Substitutions in a minibinder designed against MazF

The target was the mRNA interferase MazF from Pseudomonadota.

Target sequence: MIADAGDLVWCDFTPTLGTEQSGRRPALILSPRAYNIASGRSIACPVSSTTGDWAWNLSLPEGLGTKGVVLVDQVRAVHNETRLFRLIERVPDVFLAEVRARLAPLLGMN

Starting binder sequence: MTREERLRALREFVEENREEFERMKRENANNPELFLLLLVALVSVFFDGEADDVPGLSPEARRIVEEFKRRLS

Predicted structure:
Amino acid sequence: MIADAGDLVWCDFTPTLGTEQSGRRPALILSPRAYNIASGRSIACPVSSTTGDWAWNLSLPEGLGTKGVVLVDQVRAVHNETRLFRLIERVPDVFLAEVRARLAPLLGMN
Amino acid sequence: MTREERLRALREFVEENREEFERMKRENANNPELFLLLLVALVSVFFDGEADDVPGLSPEARRIVEEFKRRLS
Repeated sequence: MIADAGDLVWCDFTPTLGTEQSGRRPALILSPRAYNIASGRSIACPVSSTTGDWAWNLSLPEGLGTKGVVLVDQVRAVHNETRLFRLIERVPDVFLAEVRARLAPLLGMN
Repeated sequence: MTREERLRALREFVEENREEFERMKRENANNPELFLLLLVALVSVFFDGEADDVPGLSPEARRIVEEFKRRLS
């Protein structure tokens, strides 16, 4: 499926690196729809039920049907056709902006 | 390479080119989506090694992404 930024989507996170979250999990899409269409890929952060304190984790806002923590340091590229299966819901635009704002500090930028 | 090693390499690349990244962030302050596309492309490269078809990426940003890609090879 083709998702847009702010969509929570069921995603298959089959590992390609040894430390990523794996298996089918919710994912928050960060990349704009134009990028997703043109590239055939989306940039996504997995959602986990893990509640541990980590500076790069953002808890999903209350009021969503989806519960958990967005793992920003686990951001990755996924192929739309093979990994994105079903739209769950959208997050508030304010929350999407918070997650996107973590990308620059994750890379060591201010 | 592990994900941690790849992320460390990306952070080192950013630090080595800090003035260029800061300039590009400032140049795109009025259109922050353009700088987001650069970050998206860099994330895609460090994870999959492929980011060649990023629509809207400037020629300068594309050269930076290709340089990082070579660093990982």

All structures and outcomes described here were computed from predictions of the binding interface, and none was measured.

Trial 1 combined R6W, L39R and V43S. In the binder's second helix, Leu39 lay against target Leu103 and Ala104, and Val43 against target Ile43, while binder Arg6 had no stable contact. The variant was predicted to engage the target less tightly than the starting design, which remained the incumbent. It could not be placed reliably, possibly because polar side chains had replaced two that covered hydrophobic surface.

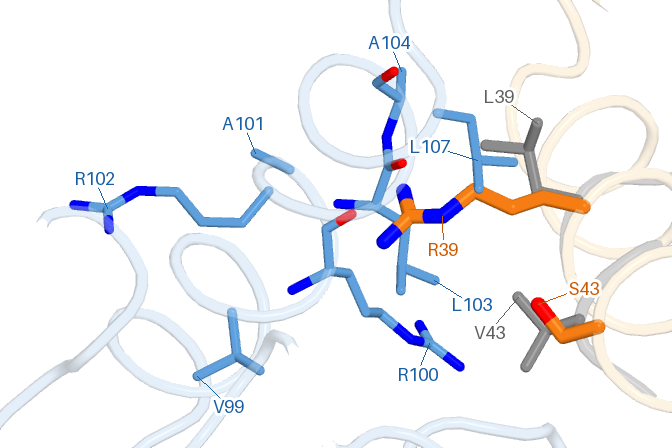
L39R and V43S are overlaid on the earlier pose near target Arg100, Leu103, Ala104 and Leu107, with old side chains gray, new ones orange and target residues blue. In every panel, a dashed line is a polar contact in that particular model; the description keeps to bonds found in a majority of the models.

Trial 2 made E50D at a binder loop position with no consistent target contact. In silico, affinity was about unchanged, and the substitution was not kept. Asp50 formed hydrogen bonds with the backbone of target Ala77 and His79 and a salt bridge with Arg83. Binder Phe47 and Asp48, however, lost target Arg76 and Arg41, respectively, which may have cancelled the gain.

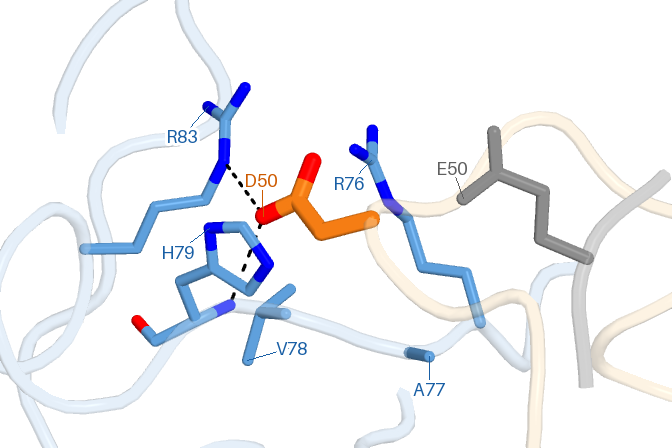
E50D is shown near target Ala77, His79 and Arg83, with the old binder overlaid on the new pose.

Trial 3 paired V14Y with F47E. Binder Val14, in the first helix, touched target Met109, and the loop residue Phe47 touched target Arg76. The pair was predicted to bind more loosely than the incumbent and was dropped. No dependable binding mode emerged, so the effects of added bulk and added charge could not be traced.

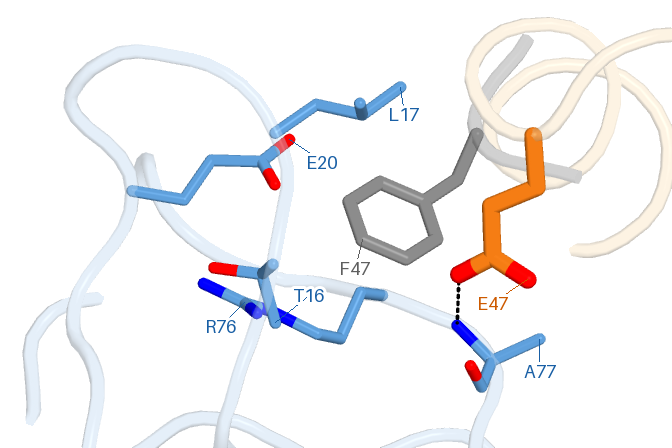
F47E is shown near target Glu20, Arg76 and Ala77.

Trial 4 introduced L36F and S44Q in the second helix, where Leu36 touched target Arg100 and Ser44 hydrogen-bonded to target Arg41. Here the substitutions raised predicted binding, and the variant became the incumbent. Phe36 reached target Leu30 and Leu103 as well as Arg100, while Gln44 hydrogen-bonded to target Tyr35 and rested against Arg41. The larger side chains probably covered surface that the originals could not reach.

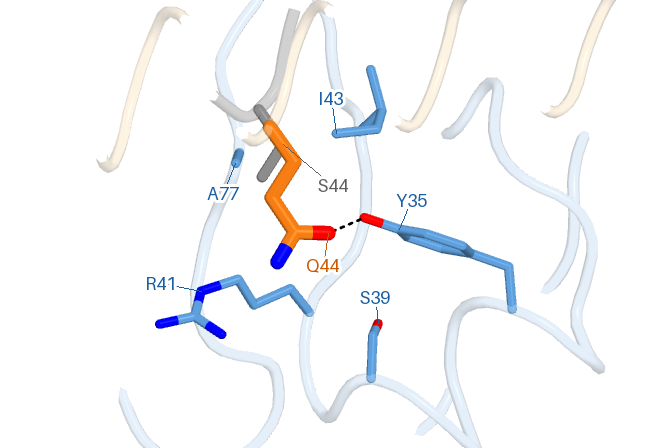
S44Q is shown near target Tyr35, Arg41 and Ile43.

Trial 5 made A61M in the binder's third helix, where alanine had no lasting contact with the target. The variant was predicted to engage more tightly than the incumbent and replaced it. Met61 made no lasting contact either, so the contacts did not explain the gain.

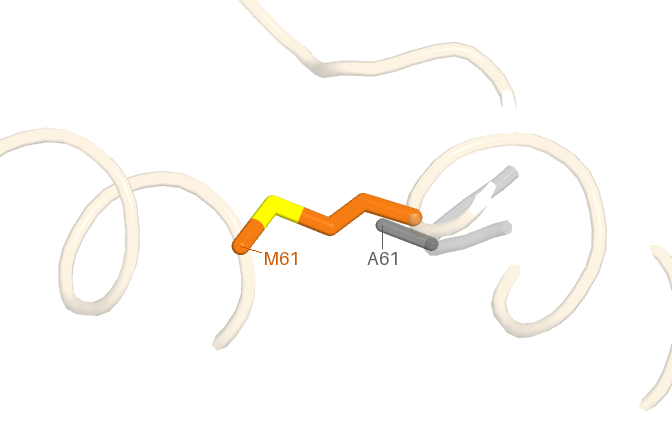
A61M is shown with no target residue close enough to draw.

Trial 6 combined A29P, L39R and F47G. Binder Ala29 lay in a loop without a regular partner, Leu39 touched target Leu103, Ala104 and Met109, and Phe47 touched target Arg76 and Ala77. Computed affinity fell sharply, and the set was discarded. The binder adopted a different pose, with Pro29 grazing target Arg100, Gly47 disengaged, and Arg39 against target Tyr35 and the like-charged Arg41. As in trial 1, arginine may have been ill suited to the hydrophobic site of Leu39.

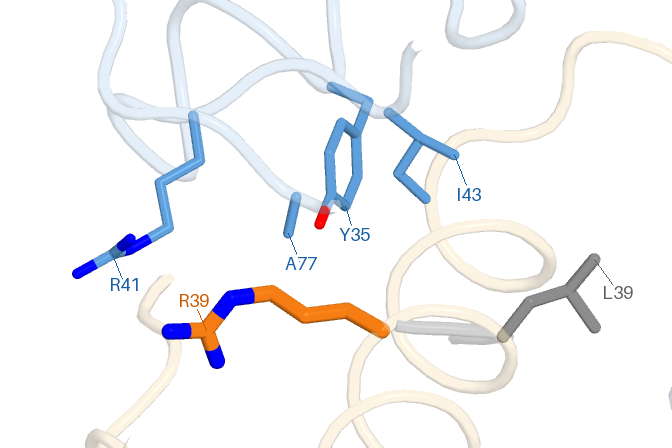
L39R is shown near target Tyr35, Arg41 and Ile43, with the old binder overlaid on the new pose.

Trial 7 paired F21Y with F47L. Binder Phe21, in the first helix, lay against target Met109, and Phe47 against target Arg76 and Ala77. The pair was predicted to be far looser than the incumbent and was dropped. Both replacements kept those partners, and Tyr21 added a hydrogen bond to the Met109 backbone. Binder Phe35 lost target Met109 and binder Leu39 lost target Ala104, but other contacts formed, leaving the size of the decline unexplained.

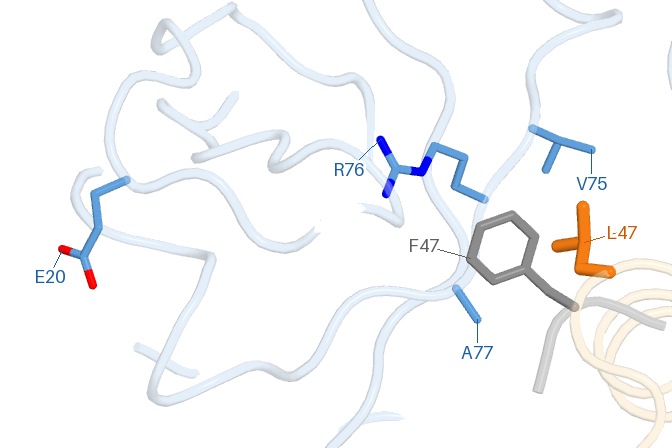
F47L is shown near target Val75, Arg76 and Ala77.

Trial 8 combined V14L, at the valine touching target Met109, with F47M, at the ring beside target Arg76 and Ala77. Here predicted binding dropped greatly, and neither was retained. The binder had no reliable placement, which suggested that hydrophobicity alone was insufficient for at least one of these positions.

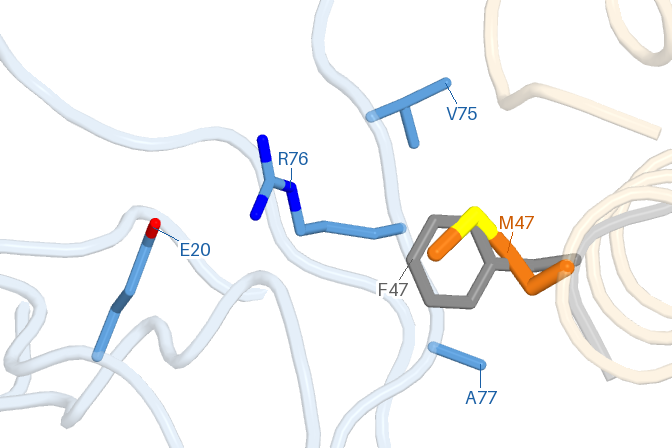
F47M is shown near target Val75, Arg76 and Ala77.

Trial 9 introduced K25Y, F46Y and D48P. Binder Lys25 hydrogen-bonded to the backbone of target Asn110, Phe46 brushed target Val75, and Asp48 formed a salt bridge with target Arg41. The variant was predicted to engage far less tightly than the incumbent and was discarded. Its position on the target was uncertain, although removing the lysine's amine and the aspartate's charge plausibly contributed.

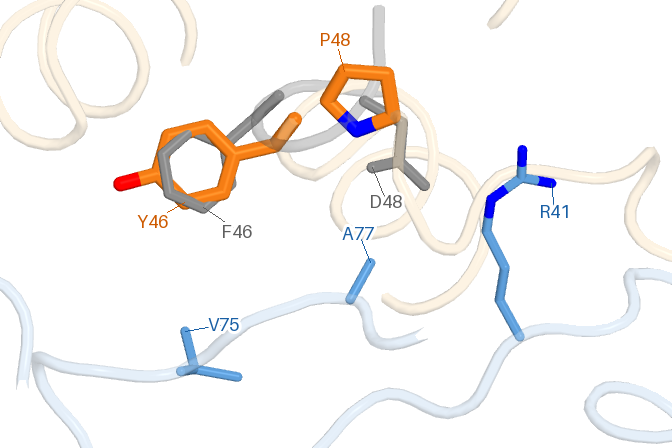
D48P and F46Y are overlaid on the earlier pose near target Arg41, Val75 and Ala77.

Trial 10 made the reversion F36L, replacing the ring that touched target Leu30, Arg100 and Leu103. In silico, affinity fell, so Phe36 stayed. Leucine retained only Arg100, and binder Val43 also lost target Leu103. This isolated a benefit of Phe36, probably its reach into the hydrophobic patch formed by the target leucines.

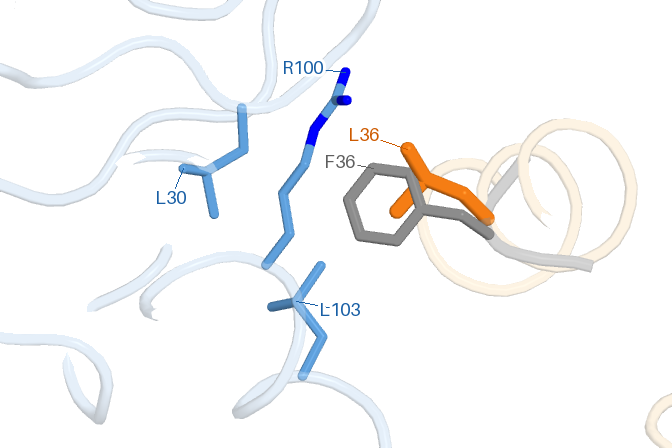
F36L is shown near target Leu30, Arg100 and Leu103.

Trial 11 combined K25E, L37I and L39D. Binder Lys25 bonded to the target Asn110 backbone, Leu37 touched target Pro32 and Tyr35, and Leu39 touched target Leu103, Ala104 and Met109. The set was predicted to be far looser than the incumbent and was dropped. No trustworthy complex resulted. Glutamate cannot donate the hydrogen bond that lysine did, and burying aspartate against nonpolar residues is costly, so either may have contributed.

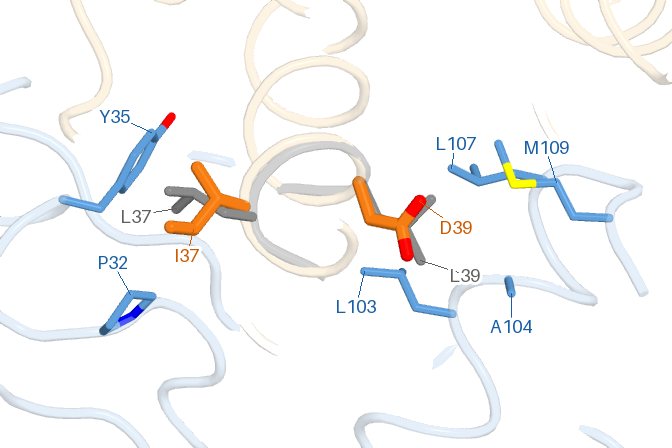
L39D and L37I are overlaid on the earlier pose near target Pro32, Tyr35, Leu103 and Ala104.

Trial 12 made V40Y in the second helix, where valine touched target Ser31, Tyr35 and Ile43. Here predicted binding held about steady, and Val40 was retained. Tyr40 reached further, touching target Leu103 and hydrogen-bonding to Arg100 and the Leu30 backbone. Binder Phe36 meanwhile lost target Leu30 and Leu103, suggesting that the rings competed for the same patch.

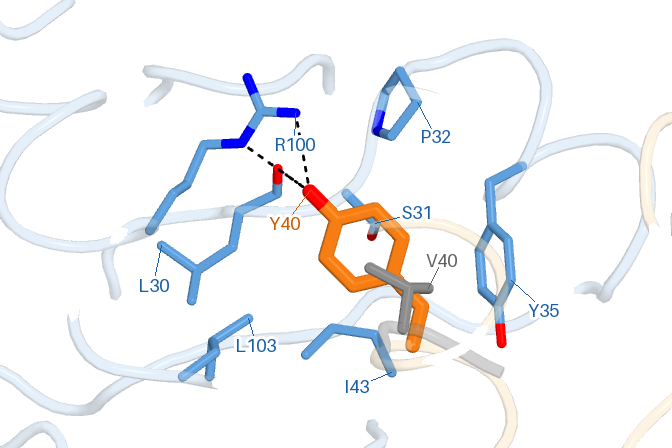
V40Y is shown near target Leu30, Tyr35, Arg100 and Leu103.

Trial 13 paired F36L with Q44T. Binder Phe36 covered target Leu30, Arg100 and Leu103, and Gln44 hydrogen-bonded to target Tyr35. The variant was predicted to engage far less tightly than the incumbent and was discarded. The pose shifted, Thr44 only skimmed target Val75 to Ala77, and binder Val40 lost target Ser31 and Tyr35. The decline exceeded that of F36L alone, suggesting that threonine was too short to replace glutamine.

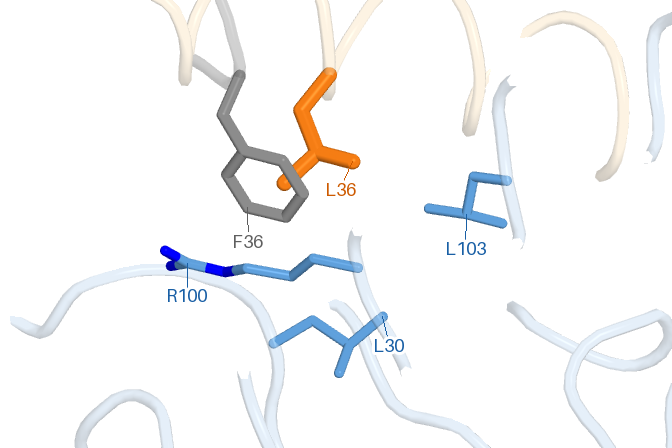
F36L is shown beside target Leu30, Arg100 and Leu103.

Trial 14 combined V14M and V40W. Binder Val14 touched target Met109, and Val40 touched target Ser31, Tyr35 and Ile43. Computed affinity fell steeply, and both valines stayed. The binder could not be positioned with confidence. Crowding was a possible cause, although position 40 had accommodated tyrosine and neither substitution was tested alone.

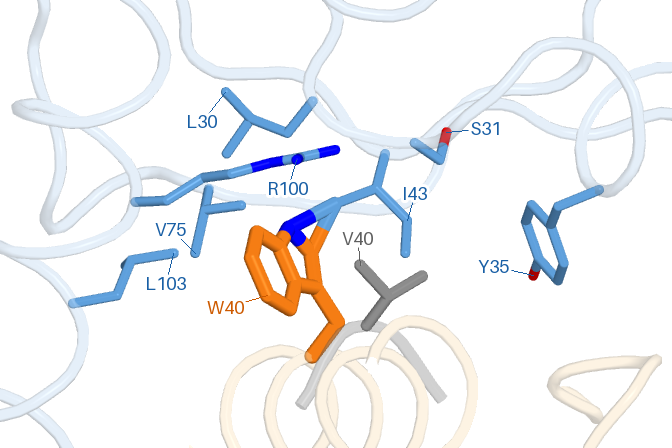
V40W is shown near target Ser31, Tyr35 and Ile43.

Trial 15 introduced F46R and E50D in the loop after the second helix, where Phe46 grazed target Val75 and Glu50 grazed target Arg41. The pair was predicted to be tighter than the incumbent and was carried forward. In a shifted pose, Arg46 formed a salt bridge with target Asp73 and a hydrogen bond to its backbone, while Asp50 had no stable partner. Binder Arg3 exchanged its bonds to the target backbone for a salt bridge with Asp73, and both it and binder Leu7 met target Trp54. Charge pairing at Asp73 probably helped, since E50D alone had been neutral in the starting design.

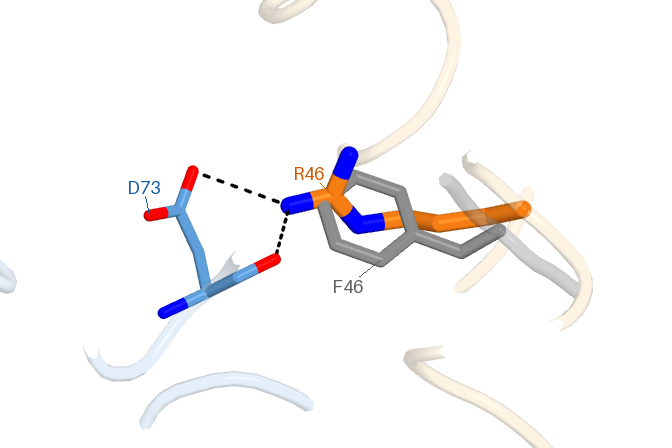
F46R is shown near target Asp73, with the old binder overlaid on the new pose.

Trial 16 combined F21I, E33M and F47R. Binder Phe21 touched target Met109, Glu33 in the second helix formed a salt bridge with target Arg100, and Phe47 now touched target Gln74. Here predicted binding rose, and the variant became the incumbent. Ile21 kept Met109, Met33 lay across target Ser31, Pro32 and Tyr35, and Arg47 made no persistent contact. Binder Phe36 also gained target Ile43. The added packing may have outweighed the lost salt bridge, but no single substitution could be credited.

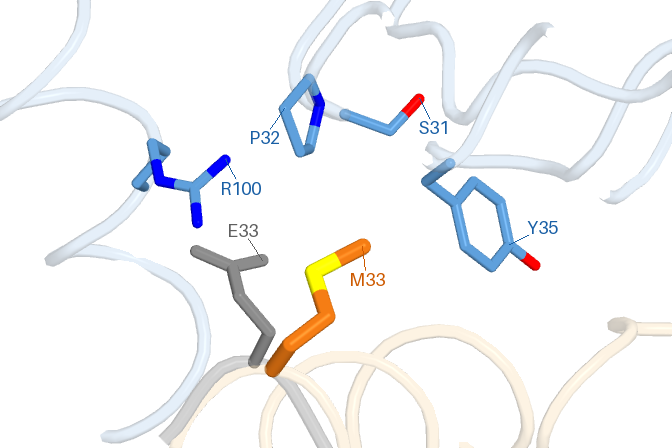
E33M is shown near target Ser31, Pro32, Tyr35 and Arg100.

Trial 17 made K25M at the first-helix lysine that hydrogen-bonded to the backbone of target Asn110. The variant was predicted to engage far less tightly than the incumbent and was dropped. Met25 only brushed target Met109, while binder Leu7 and Leu37 lost target Trp54 and Ile43, respectively. Methionine has a similar length but no amine, so the lysine's charged tip probably anchored this end of the interface.

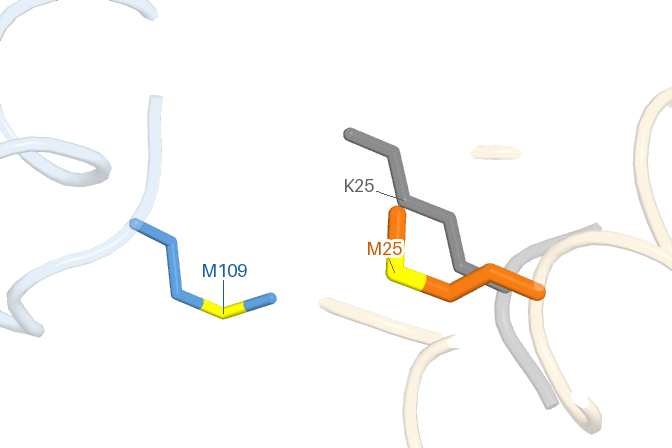
K25M is shown near target Met109, with the old binder overlaid on the new pose.

Trial 18 made L37V in the second helix, where leucine now touched target Tyr35 and Ile43. In silico, affinity dropped greatly, and Leu37 stayed. No reliable pose was available to inspect, but the shorter, beta-branched valine may have fallen short of those residues or suited the helix less well.

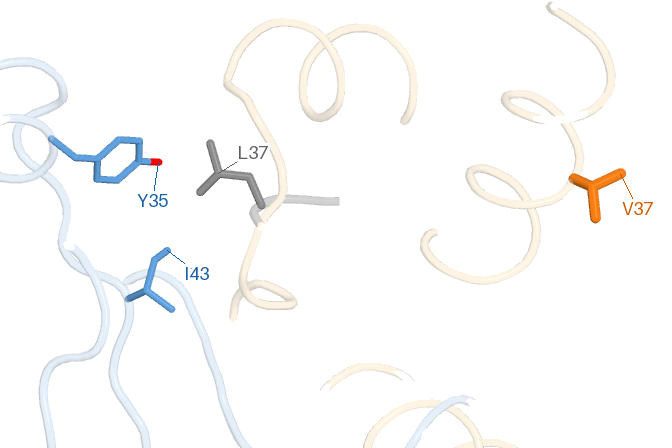
L37V is overlaid on the earlier pose near target Tyr35 and Ile43.

Trial 19 paired M33V with F36I. Binder Met33 touched target Ser31, Pro32 and Tyr35, and Phe36 touched target Leu30, Ile43 and Leu103. The pair was predicted to be far looser than the incumbent and was discarded. The binding mode became uncertain, perhaps because the smaller, beta-branched side chains left this surface poorly covered.

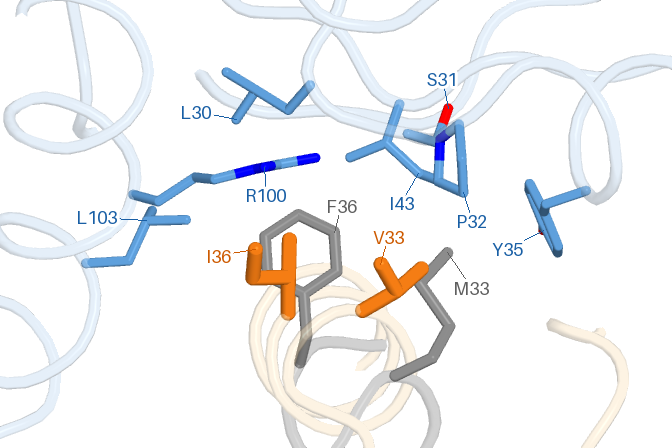
F36I and M33V are shown near target Leu30, Pro32, Tyr35, Ile43 and Leu103.

The best design was that of trial 16, which carried F21I, E33M, L36F, S44Q, F46R, F47R, E50D and A61M. It had a confidently modelled interface and was predicted to bind far better than the starting design.

Final binder sequence: MTREERLRALREFVEENREEIERMKRENANNPMLFFLLLVALVQVRRDGDADDVPGLSPEMRRIVEEFKRRLS

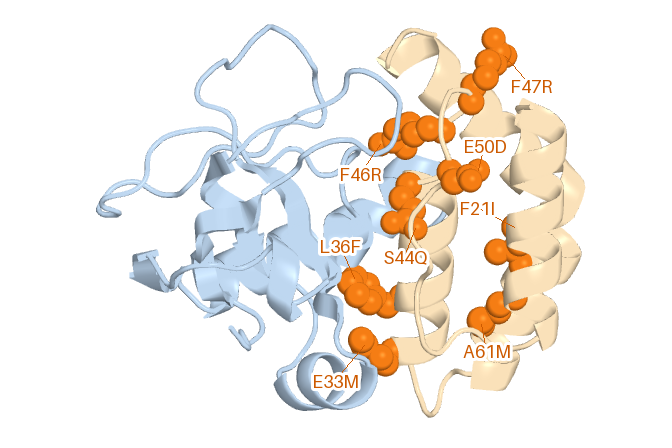
The final complex is shown with the target pale blue, the binder pale orange and the side chains that differ from the start as orange spheres.

Overall, the predictions favored a hydrophobic face on the binder's second helix, with Met33, Phe36, Leu37, Leu39, Val40 and Val43 covering the target surface around Leu30, Tyr35, Ile43, Leu103 and Leu107. Single substitutions supported phenylalanine over leucine at position 36 and leucine over valine at 37, whereas tyrosine at 40 added nothing. On the first helix, nonpolar Leu7, Leu10, Val14 and Ile21 lined target Trp54, Leu107 and Met109, while binder Arg11, Arg18 and Lys25 donated hydrogen bonds to the target backbone between Pro105 and Asn110. Of these first-helix residues, only Lys25 was tested alone.

The predictions also favored glutamine at binder position 44, which ended up bonded to the backbone of target Ala77, and positive charge near target Asp73, supplied in the final model by binder Arg3 and Arg6 rather than Arg46. They disfavored losing the amine of binder Lys25 and shortening the side chains at 36 or 37. Charge at binder position 39 and larger residues at 14 also appeared best avoided, although that evidence came only from combined substitutions.